Mutating a minibinder against cofilin

Our target is cofilin from Schizosaccharomyces pombe: MSFSGVKVSPECLEAFQELKLGKSLRYVVFKMNDTKTEIVVEKKSTDKDFDTFLGDLPEKDCRYAIYDFEFNLGEGVRNKIIFISWSPDVAPIKSKMVYSSSKDTLRRAFTGIGTDIQATDFSEVAYETVLEKVTRK

We start from this 92-residue minibinder: GKRAEYEAQLRQFEAAVRADPRNVAGLYISVIEFLARMLSEEEVRRFQEWFFRKAAAVDDDDEEFIEMFRDAMESFLRALINGEDLDEFFRQ

Every structure and every effect on binding here is computed, not measured.

We begin with F65L, in the binder's fourth helix, where phenylalanine rests against the target's I93, K94 and M97. The bottom line is slightly poorer predicted binding, so the starting design stays as our reference, the best so far. Leucine keeps I93 and K94 but misses M97, probably because it lacks the ring's reach.

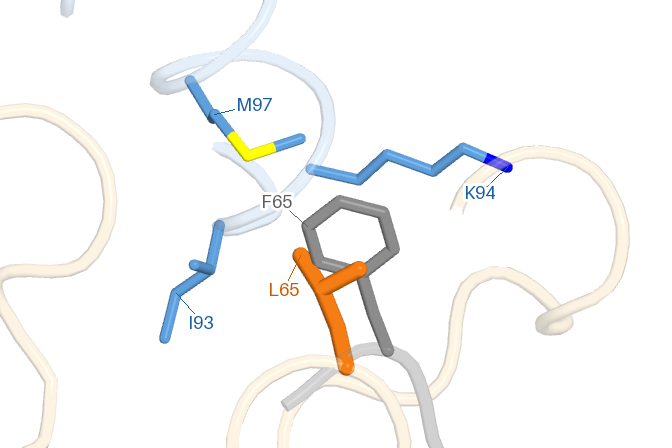
F65L beside target I93, K94 and M97, with the old side chain gray, the new one orange and target residues blue. Throughout, dashed lines are the polar contacts of just the one model drawn; the text counts only contacts that most of the models share.

Next we pair D59Q with D62V. Loop residue D59 grazes target K94, while D62, in helix 4, lies against target I93 and hydrogen bonds to its backbone. In this mutant, predicted binding is greatly diminished. Q59 has no lasting contact, and V62 only brushes I93. Valine's side chain cannot hydrogen bond, a plausible cause, though the two mutations are not separated.

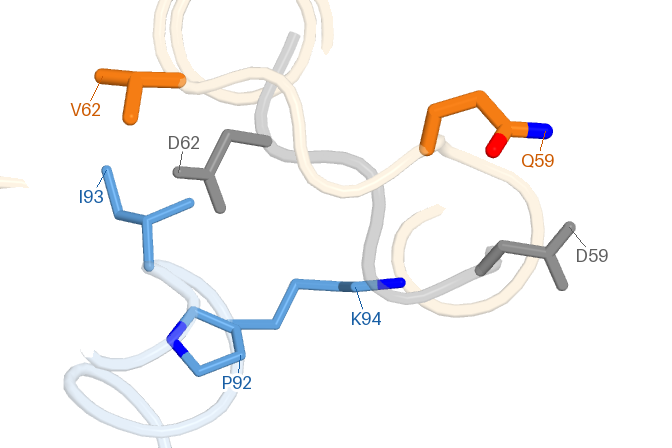
D62V and D59Q near target P92, I93 and K94.

Now take D62F with I29G, which removes a helix 2 side chain that touches target F3. Should both be made, recognition of the target is expected to deteriorate sharply. The binder shifts, with G29 just skimming target S101 and F62 skimming I93. Losing both nonpolar packing and the aspartate's hydrogen bond may unseat it.

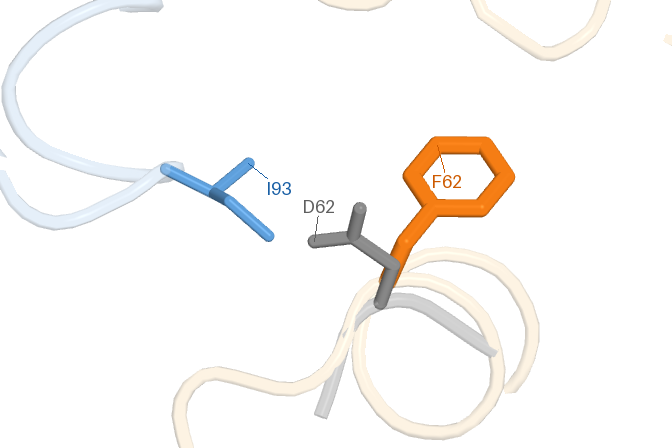
D62F near target I93, with the old binder laid onto the new pose.

I32M changes another helix 2 residue that meets target F3. It leaves the binder's modelled hold tighter than the reference's, and this mutant becomes our new reference. Methionine still meets F3, and binder I29 picks up target S101. Perhaps a flexible, unbranched chain settles around the aromatic ring more easily than isoleucine does.

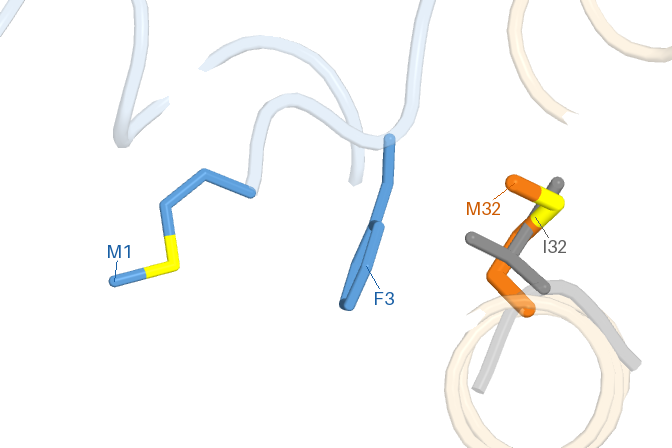
I32M beside target M1 and F3.

V44I enlarges a helix 3 residue with no stable contact with cofilin. Note that predicted affinity stays about as it is, so we keep the reference. Isoleucine finds no stable contact either, suggesting that the extra carbon has little to do here.

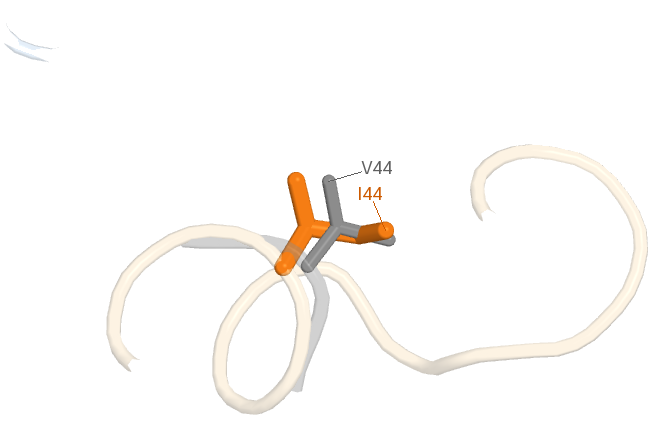
V44I, with no target residue close enough to be drawn.

I29A trims the isoleucine that now touches target F3 and S101. If tested, it is predicted to come out far behind the reference. Alanine holds neither contact, and the binder's neighboring Y28 loses its hydrogen bond and packing with F3. A sizable side chain at 29 seems to support this whole patch.

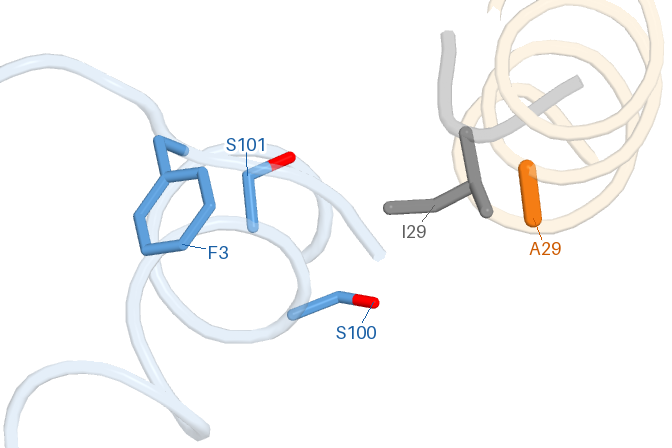
I29A near target F3, S100 and S101.

Staying in helix 2, we combine I29L with A25Y, replacing an alanine that sits against target M97. The bottom line is that computed binding is essentially unaffected, and we keep neither. Leucine retains F3, while tyrosine touches target S100 and S101 and hydrogen bonds to the S100 backbone. Those gains may be offset as binder residues 28 and 29 let go of S101.

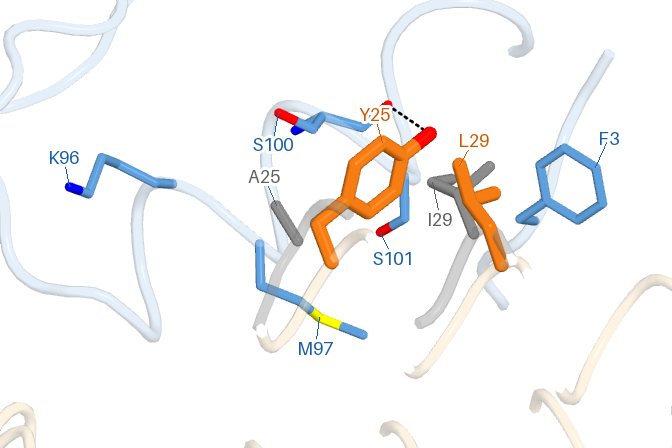
A25Y and I29L among target F3, M97, S100 and S101.

Y28M with F52T replaces two aromatic residues. Y28 bonds to the target's F3 backbone and contacts F3, M97 and S101; F52, in helix 3, covers target S4, M97 and V98. For this mutant, modelled binding is diminished. M28 makes no sustained contact, and T52 turns to target T37 and the G5 backbone. Lost nonpolar packing is a likely cause, but we cannot apportion it.

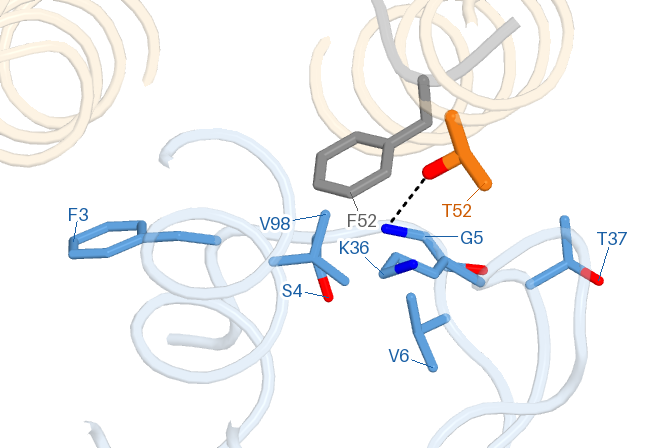
F52T near target S4, G5, T37 and V98.

Consider R22W, at a loop residue leaning on target I93, together with M32A, at the methionine against target F3. Should we make both, recognition is predicted to deteriorate slightly. Each new residue keeps its predecessor's partner. Alanine presumably covers less of F3, although the tryptophan could also be responsible.

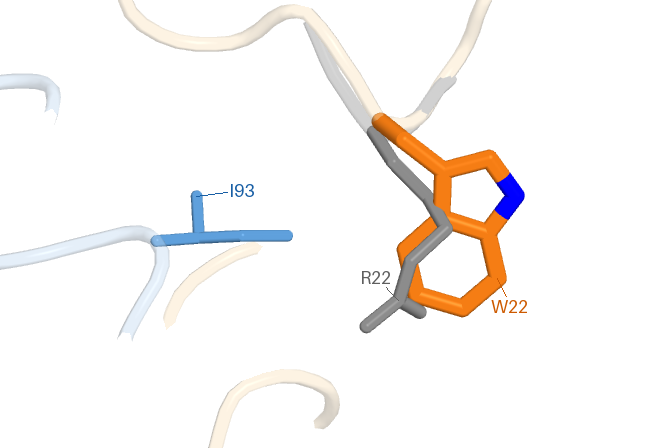
R22W beside target I93.

Now we pair R22W with F52W, enlarging the ring over target S4, M97 and V98. This leaves the predicted hold far looser than the reference's. Both tryptophans keep the old partners, but binder Y28 and I29 lose target S101, and binder E33 loses F3. Since the previous mutant carried R22W at little cost, bulk at 52 may be disturbing its neighbors.

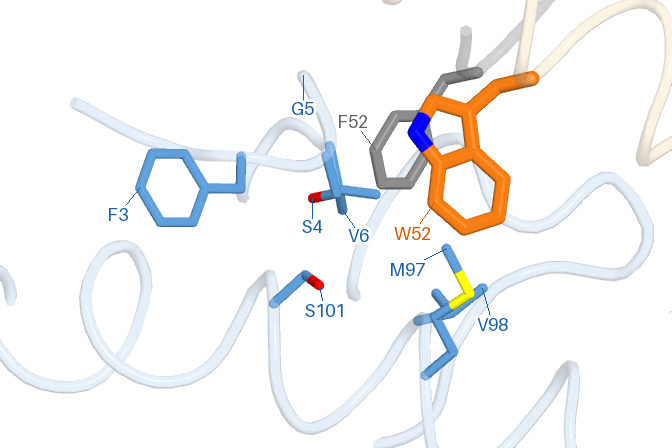
F52W among target F3, S4, M97 and V98.

F52M alone swaps that same phenylalanine for a flexible chain. Note that computed affinity remains about the same, and the reference stands. Methionine retains only target S4, while binder Q48 gains a hydrogen bond to the target's G5 backbone. Apparently position 52 need not be aromatic.

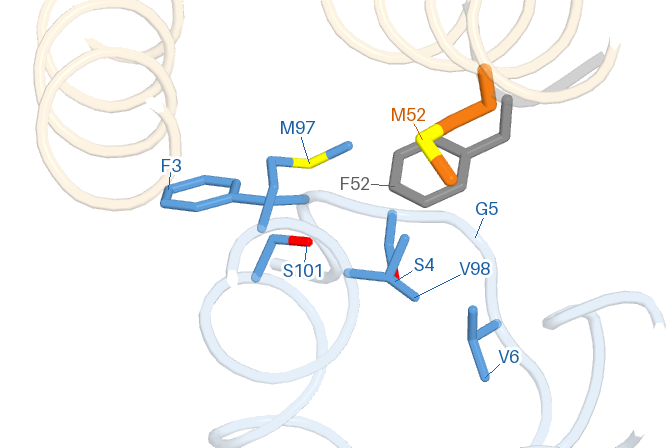
F52M among target S4, G5, M97 and V98.

R22I and D62M change two residues that contact target I93. If tested, the pair is expected to fall far behind the reference. I22 hardly reaches I93, and M62 lies against it without the backbone hydrogen bond. That suggests nonpolar contact cannot stand in for the aspartate's bond, though losing the arginine may matter too.

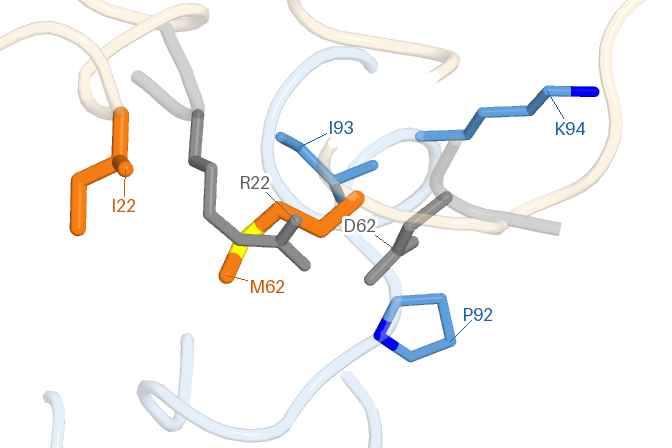
D62M and R22I near target P92, I93 and K94.

At those same positions beside I93, we try R22E with D62L. In this mutant, predicted binding is severely diminished. No reliable bound arrangement emerges, so we have no contacts to explain it, but it matches the other mutants lacking D62.

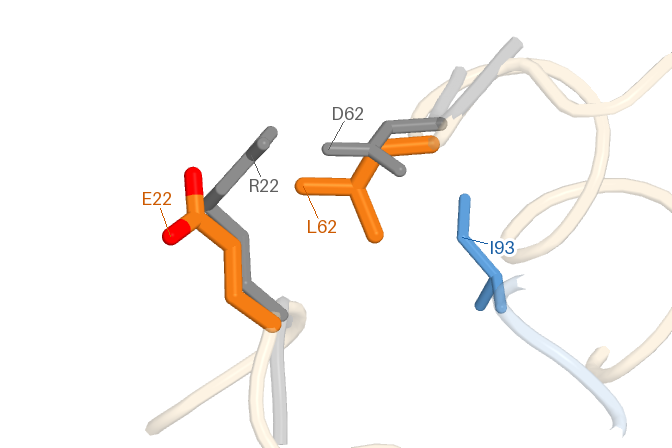
D62L and R22E near target I93, with the old binder laid onto the new pose.

Y28F removes the hydroxyl from the tyrosine that bonds to the target's F3 backbone. Should it be made, recognition is expected to continue much as before, so we retain tyrosine. Phenylalanine loses F3 but still covers target M97 and S101. Binder Q48 now bonds to the F3 backbone, which may compensate.

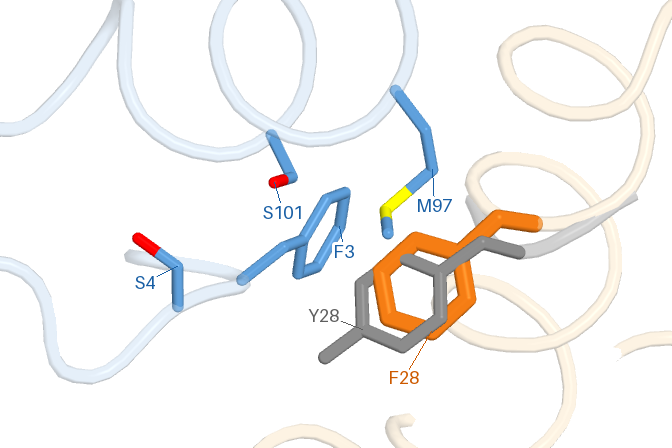
Y28F among target F3, S4, M97 and S101.

In helix 3, we combine F52Q with A55M. F52 covers target S4, M97 and V98, and the backbone of A55 bonds to target K94. The pair leaves the modelled hold tighter and joins I32M in a new reference. Glutamine hydrogen bonds to the S4 backbone, methionine keeps the K94 bond while taking over M97 and V98, and binder D60 gains a salt bridge to K94. The two seem to divide the polar and nonpolar work, and we cannot credit either alone.

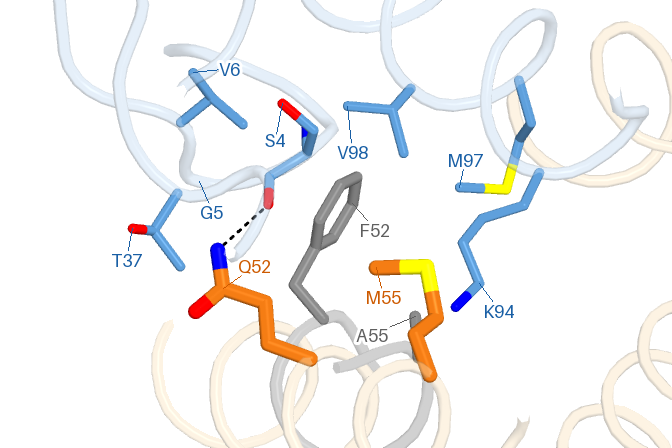
F52Q and A55M among target S4, K94, M97 and V98.

On this reference we make V44I with D59G. V44 just grazes target M1, as loop residue D59 does K94. If tested, this mutant is predicted to edge ahead, so we carry both forward. Isoleucine now sits against M1, while glycine still only grazes K94. The added packing may help, but V44I alone was neutral earlier, so a more flexible loop or the changed surroundings could contribute.

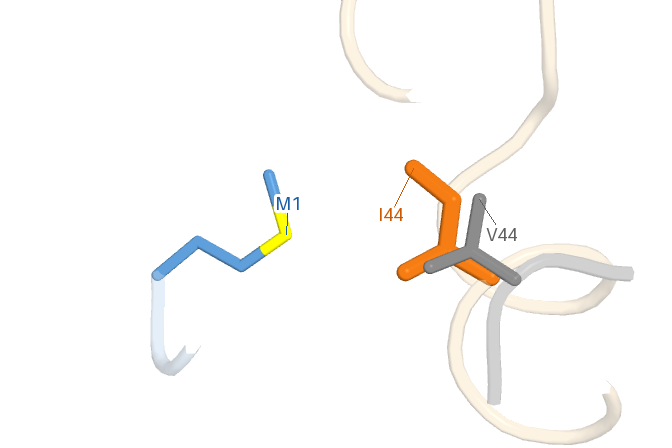
V44I beside target M1.

That gives our best design, carrying I32M, V44I, F52Q, A55M and D59G, with a confidently modelled interface and far better predicted binding than the start: GKRAEYEAQLRQFEAAVRADPRNVAGLYISVMEFLARMLSEEEIRRFQEWFQRKMAAVGDDDEEFIEMFRDAMESFLRALINGEDLDEFFRQ

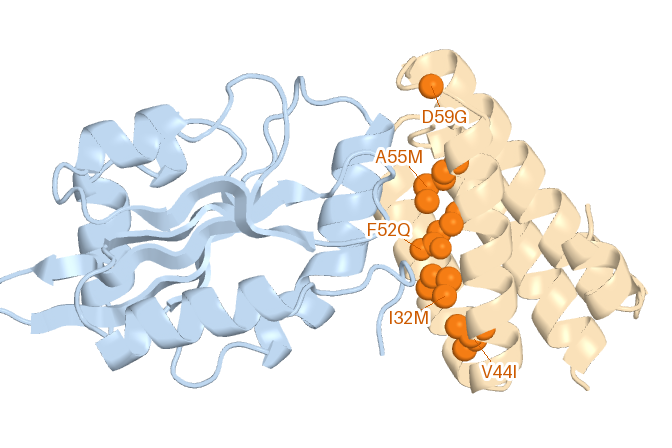
The final complex, with the target pale blue, the binder pale orange and side chains that differ from the start as orange spheres.

So what does cofilin want from a binder? Around target F3, the predictions favor an aromatic residue at binder position 28, a large aliphatic one at 29 and methionine at 32. They favor glutamines at 48 and 52 bonding to the target's backbone from S2 to G5, in company with methionine at 55 covering M97 and V98. At target I93, they favor the hydrogen bond from binder D62 and, mildly, phenylalanine over leucine at 65.

They argue against shrinking position 29, against removing the rings at 28 and 52 together, and probably against tryptophan at 52. Above all, they favor keeping D62: although it is never changed alone, every mutant that trades it for a nonpolar residue is predicted to bind far worse.